An acidic protein surface poses a chemical problem: its carboxylates are well solvated in water, and a binder that covers them has to offer something in return. The site considered here, on the NinB protein of Variovorax, mixed such groups, including Asp93, Glu136 and Glu144, with the less polar surfaces of Ile135, Tyr139 and Ala140. All structures and binding effects described here were computed, so they are predictions and not laboratory findings.

The target sequence: MRTFTITDPGQYKAVVRALLPSVIDETQDGGKVELSIKRRRDTKTRLQEEKYHAMIGDIARQVSIYDGRMLPAGSWKRLLVNAFKHDTKDDADLLEDWHKFGDNLELIPALNNPGFVAVGEQTRRFSLKLGSAFIEWLYAFGAEKDVRWSTPKAWGDRPQH

The starting design, a 63-residue minibinder: MTEEEAREELRRQHRILRKVKSQLERKGEEAQRRNFVRRSIRSMERFARRHGLEELLRELLAQ

Backbone model:
């Protein structure tokens, strides 16, 4: 499988040109070609996502909302990200990161009622700094709610001796 | 926000700082503990300055 990393839209033309010989070769004898595009994410960003998704799951299993009702992890994620953003919007360390993140939020009209819904993954566009700060914020939230954390993410982060 | 409410909020933030610090120490997550403590103290300092609670913060952090 061939993989190209594009960091600038101007590189698109060069990538398409580099693919053409392979496409010709694969289709001349009755083969088919599949092209896929996905967001390139580094390993640290992926590990952060796994960690805070596990933490959100722990919260969803252990914490009820204001009326005693339990919510699924997806609903909790929306509440927690909104509260995190609100709590840290004036943090000088995070101001630039929030500015960049806010420009990437996409809203589309709701299907069967007035209003808008957010589309896309709000946390997939977190910077490494926002992801770290969100994990720290979740630790504080969970400590106040006496959440027990299930995943020992530190298995790979422990000091080597 | 009243002065008494602000004092209680600062004490709450300090209790959470100590609890999370202990949790991260037990898990051996030294880098995350350091970053959490630094960010939390900075946040508490801003809050204390805004509400005139710098002495209370100094007392709490000395514990």

This binder met the target with its first two helices. Each mutant was compared with the parent sequence, meaning the best design up to that point.

Binding under arginine 12 to lysine and asparagine 35 to lysine was predicted to be impaired. In the parent, Arg12 on helix 1 formed a salt bridge with the target's Glu144, while Asn35 on helix 2 only brushed Glu136. The mutant had no reliable bound pose. Lysine keeps the charge of arginine but has less reach and fewer hydrogen-bond donors, which may have mattered, although either mutation could have been responsible.

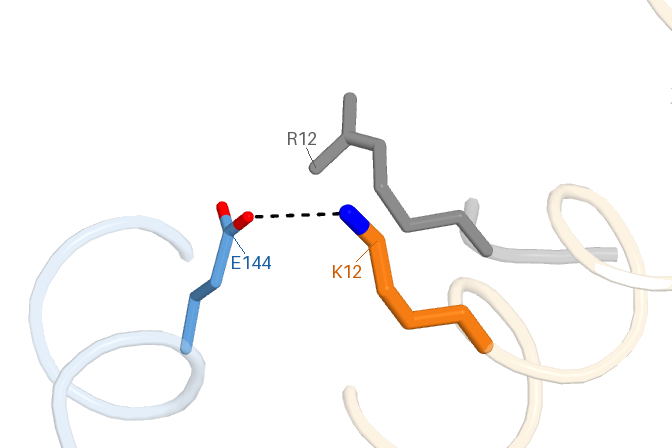
Arginine 12 to lysine beside Glu144, with the old side chain in gray, the new one in orange and target residues in blue. These views use one predicted model apiece and draw its polar contacts as dashes; a bond that most other predictions lack is treated as absent in the text.

Applied together, glutamine 32 to arginine and leucine 61 to phenylalanine were predicted to be highly beneficial. Gln32 on helix 2 had rested against the target's Tyr139, and Arg32 kept that contact while extending to Ile135. Arginine's long side chain can cover nonpolar surface and leave its charge exposed. Position 61, on helix 3, made no lasting target contact as either residue. Arg32 was thus the more obvious explanation, but its effect was not isolated. Both mutations entered the parent sequence.

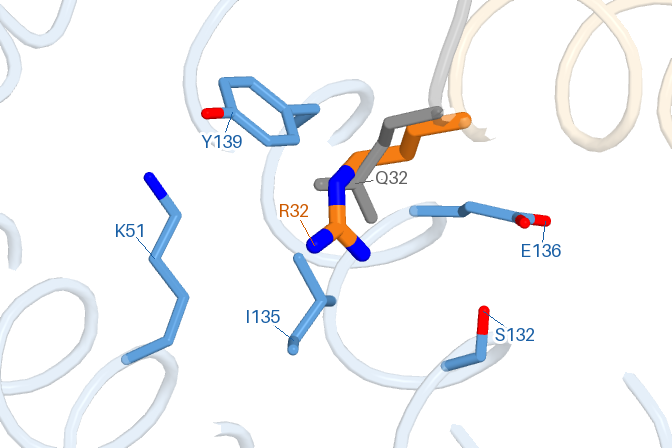
Glutamine 32 to arginine, with the target's Lys51, Ser132, Ile135, Glu136 and Tyr139.

With arginine 33 to alanine, the binder was expected to grip the target far worse. Arg33 on helix 2 had no persistent target contact, yet the mutant could not be placed with confidence. The contacts did not explain this, though the arginine may have supported the binder's fold or contributed useful positive charge.

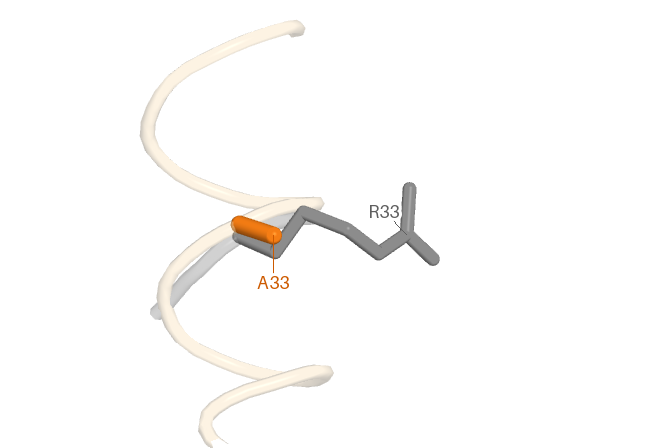
Arginine 33 to alanine on the parent pose, with no target residue near enough to draw.

Binding under arginine 39 to tryptophan was predicted to be severely impaired. From helix 2, Arg39 had formed salt bridges with the target's Asp93 and Glu136 while lying against Ala133. No dependable pose emerged with tryptophan, whose bulky, neutral ring was presumably a poor partner for neighbouring carboxylates.

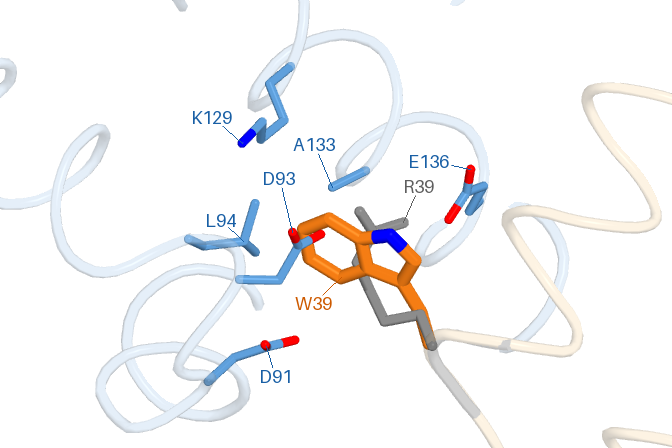
Arginine 39 to tryptophan on the parent pose, near the target's Asp91, Asp93, Ala133 and Glu136.

The pairing of leucine 24 to aspartate with arginine 39 to valine was predicted to be highly detrimental. Leu24 on helix 1 had leaned on the target's Tyr139, and aspartate put a negative charge in place of that nonpolar surface. Valine could not supply the salt bridges of Arg39. Either change might account for the absence of a credible complex.

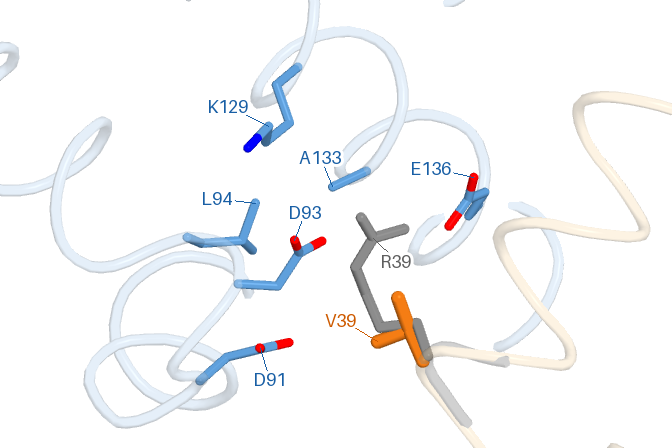
Arginine 39 to valine on the parent pose, near the target's Asp93, Ala133 and Glu136.

With arginine 12 to lysine and glutamate 29 to phenylalanine, the modelled grip was far worse. In the parent, Arg12 paired with the target's Glu144, and Glu29, in the loop after helix 1, grazed Lys51 and Tyr139. The mutant adopted a different pose, with Phe29 against Glu144 and Lys12 just reaching Ser132. The new phenylalanine contact therefore belonged to a rearranged interface that had lost the Arg12 salt bridge.

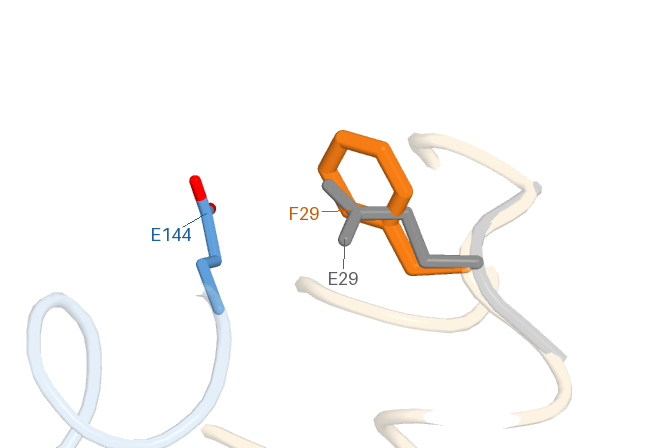
Glutamate 29 to phenylalanine beside the target's Glu144, with the parent overlaid on the mutant pose.

Binding under arginine 26 to glycine was predicted to be roughly preserved. Neither residue at this helix 1 position steadily touched the target, which probably explains the tolerance. Elsewhere, the binder's Arg46 lost its packing against Asp91 at no clear cost. The parent sequence was retained.

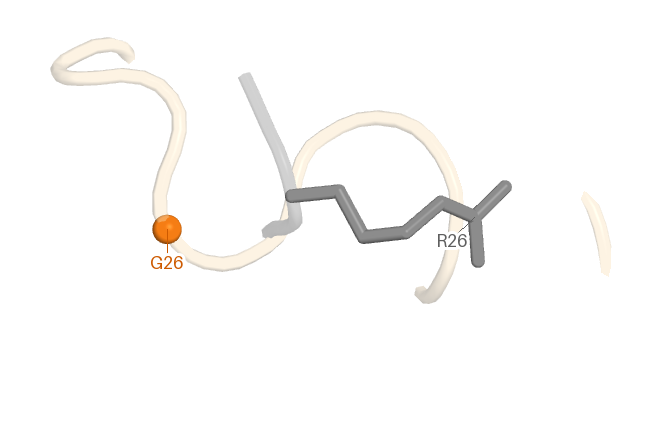
Arginine 26 to glycine, with the parent overlaid on the mutant pose and no target residue near enough to draw.

Applied to this binder, arginine 39 to methionine was predicted to be highly detrimental. Methionine is flexible and unbranched like arginine, but cannot form salt bridges with the target's Asp93 and Glu136, and again no trustworthy pose resulted. Since aromatic, branched and flexible neutral residues had all fared badly here, the charged tip was probably what mattered.

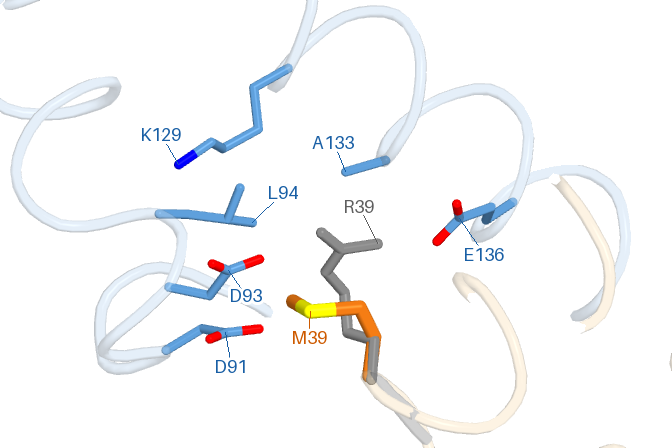
Arginine 39 to methionine on the parent pose, near the target's Asp93, Ala133 and Glu136.

With lysine 27 to leucine and methionine 44 to isoleucine, the binder was expected to grip worse. Lys27 on helix 1 had skimmed the target's Tyr139, and leucine added only a glancing contact with Trp155. Position 44 on helix 2 had no steady target contact either way. The binder's Arg46 stopped packing against Asp91, but that had also happened harmlessly in the Gly26 mutant, so the contacts left the decline unexplained.

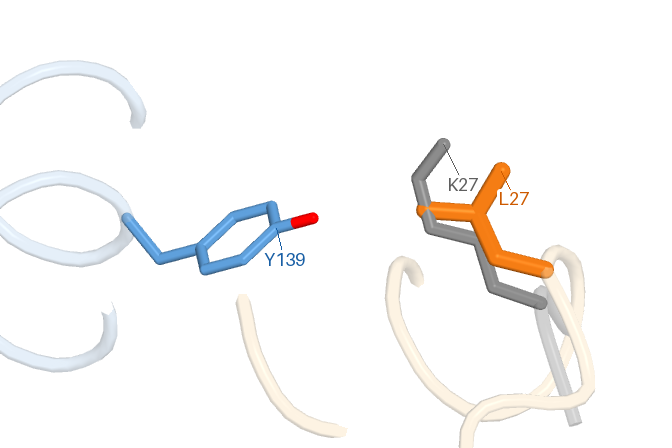
Lysine 27 to leucine beside the target's Tyr139.

Binding under serine 43 to lysine was predicted to be improved. Ser43 on helix 2 had made no regular contact with the target, whereas the longer lysine just reached Asp87. Although the contact was light, an added positive charge near that carboxylate plausibly helped. Lys43 joined the parent sequence.

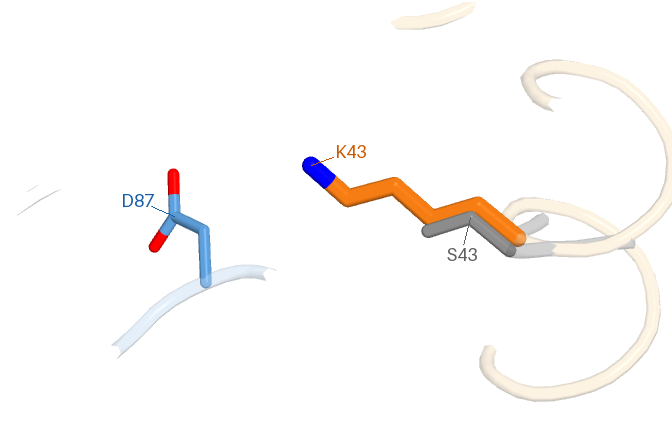
Serine 43 to lysine beside the target's Asp87.

Introduced together, isoleucine 16 to tyrosine and phenylalanine 36 to tyrosine were predicted to be highly detrimental. Ile16 on helix 1 had sat against the target's Ala140 and Glu144, and Phe36 on helix 2 against Glu136 and Ala140. The mutant gave no convincing complex. Both mutations added size and a hydroxyl around Ala140, so crowding or a buried polar group may have been to blame.

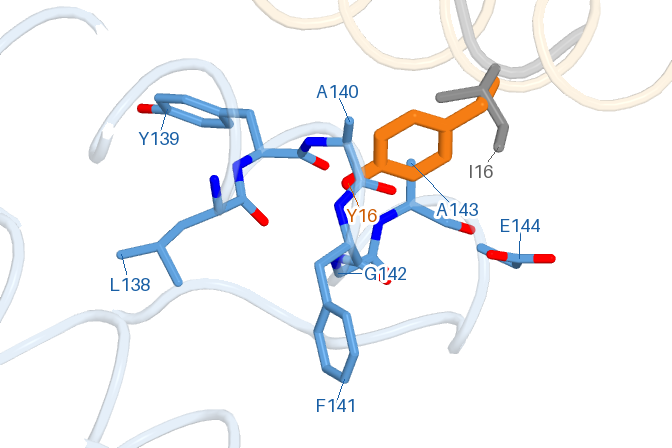
Isoleucine 16 to tyrosine on the parent pose, with target residues including Tyr139, Ala140, Ala143 and Glu144.

With phenylalanine 36 to methionine and arginine 42 to lysine, the computed grip was far worse. Met36 still lay against the target's Glu136 but lost the contact that the phenyl ring had made with Ala140. Further along helix 2, Arg42 had lightly touched Asp93, and lysine no longer did so reliably. The uncovered alanine was a plausible cause, although the mutations were not separated.

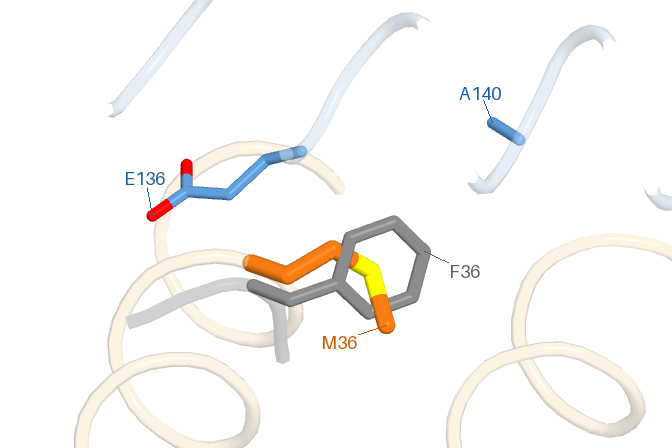
Phenylalanine 36 to methionine, with the target's Glu136 and Ala140.

Binding under histidine 14 to phenylalanine and asparagine 35 to phenylalanine was predicted to be severely impaired. Position 14 on helix 1 had no stable target contact before or after. Where Asn35 had only brushed Glu136, Phe35 pressed against the target's Thr88, Ala133, Glu136 and Trp137, but in a different pose. Extensive contact by one side chain evidently did not guarantee a better interface overall.

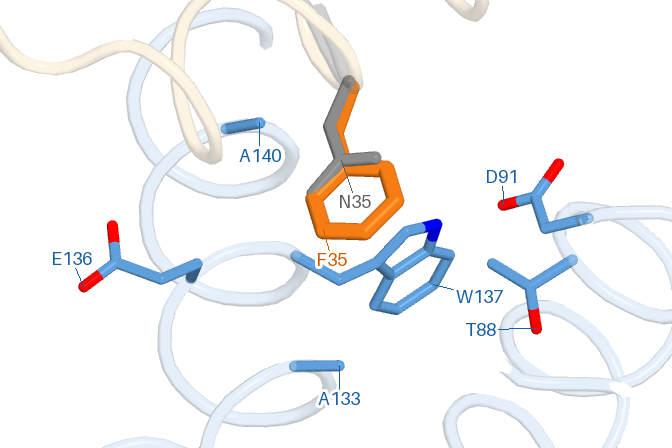
Asparagine 35 to phenylalanine among the target's Thr88, Ala133, Glu136 and Trp137, with the parent overlaid on the mutant pose.

Applied jointly, glutamine 23 to leucine and arginine 46 to aspartate were predicted to be highly detrimental. Gln23 on helix 1 had made faint contact with the target's Tyr139 and Trp149, and Arg46 on helix 2 had rested on Asp91. The mutant's pose was uncertain. Repulsion between the new aspartate and the target's Asp90 and Asp91 was a likely cause, though Leu23 may have contributed.

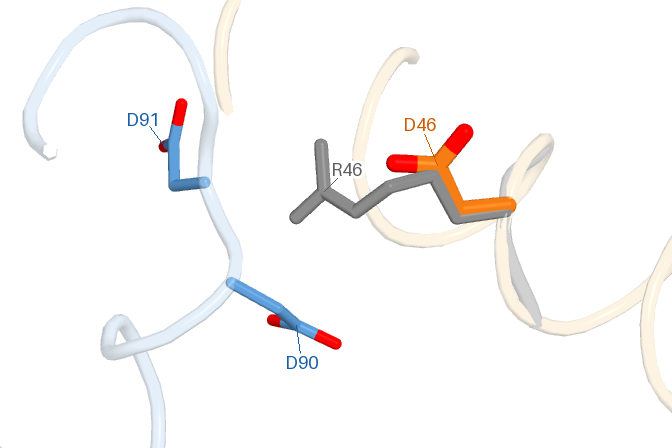
Arginine 46 to aspartate on the parent pose, near the target's Asp90 and Asp91.

With arginine 12 to methionine, the binder was expected to grip far worse. Arg12 had both packed against the target's Glu144 and paired with its charge, and methionine yielded no reliable pose. This mutation isolated the position, suggesting that a long nonpolar chain could not replace the salt bridge. The lysine mutants were consistent with a preference for arginine itself, although both carried another change.

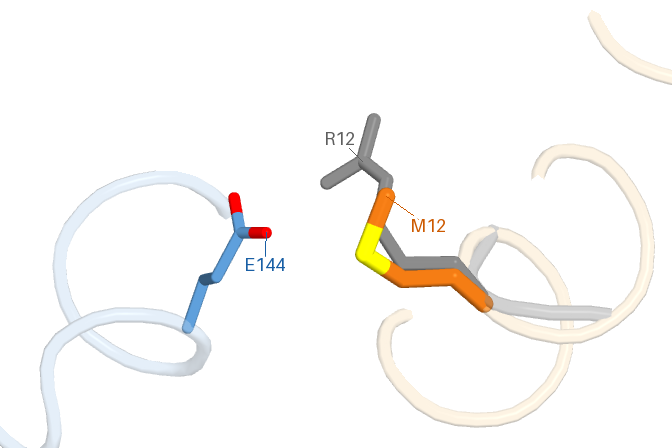
Arginine 12 to methionine on the parent pose, beside the target's Glu144.

Binding under asparagine 35 to serine and serine 40 to tryptophan was predicted to be improved. On helix 2, Ser35 turned asparagine's marginal contact with the target's Glu136 into a hydrogen bond. Trp40 settled against Ala140, where serine had made no consistent contact. A small hydroxyl suits a carboxylate and a broad ring can cover an exposed methyl group, so either or both may have helped. Both were kept.

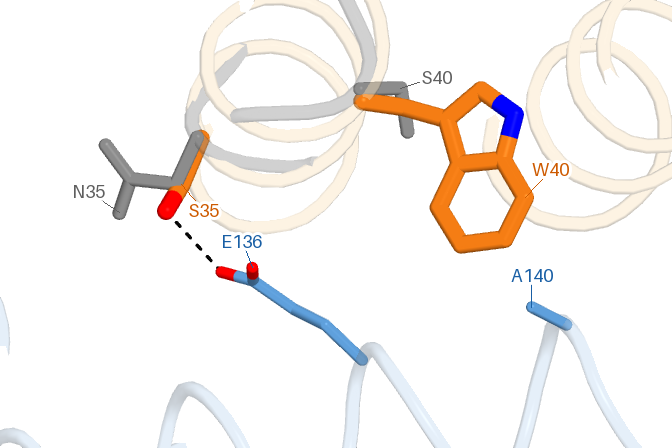
Asparagine 35 to serine and serine 40 to tryptophan, with the target's Glu136 and Ala140.

That mutant was the best design overall, with a confidently modelled interface and far better predicted binding than the start. It carried Arg32, Ser35, Trp40, Lys43 and Phe61.

The final sequence: MTEEEAREELRRQHRILRKVKSQLERKGEEARRRSFVRRWIRKMERFARRHGLEELLRELFAQ

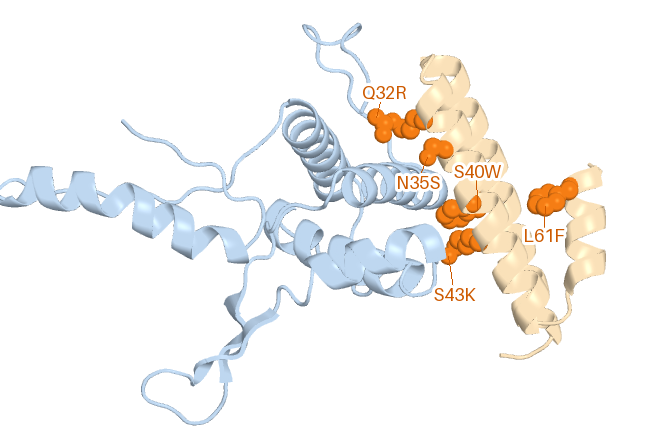
The final complex, with the target in pale blue, the binder in pale orange and side chains that differ from the start as orange spheres.

For this target, the predictions favored a nonpolar centre bordered by positive charge. At the centre, the binder's Ile16, Phe36 and Trp40 covered Ala140, while Val20, Leu24 and Arg32 lay against Tyr139, with Arg32 also reaching Ile135. Ser35 and Glu29 added hydrogen bonds to Glu136 and Tyr139, respectively.

Around this centre, the clearest preferences were for arginine at binder position 12, paired with Glu144, and at position 39, which finally bridged Asp91, Asp93 and Glu136. Lys19 paired with the target's Asp146, Lys43 with Asp87, and Arg46 and Arg50 with Asp90. The predictions argued against neutral replacements for Arg12 or Arg39, and against trimming Arg33 despite its lack of steady contact. On the weaker evidence of paired mutations, they also discouraged aspartate at 24 or 46, replacing Ile16 or Phe36, and phenylalanine at 29 or 35, where new contacts came with a shifted pose.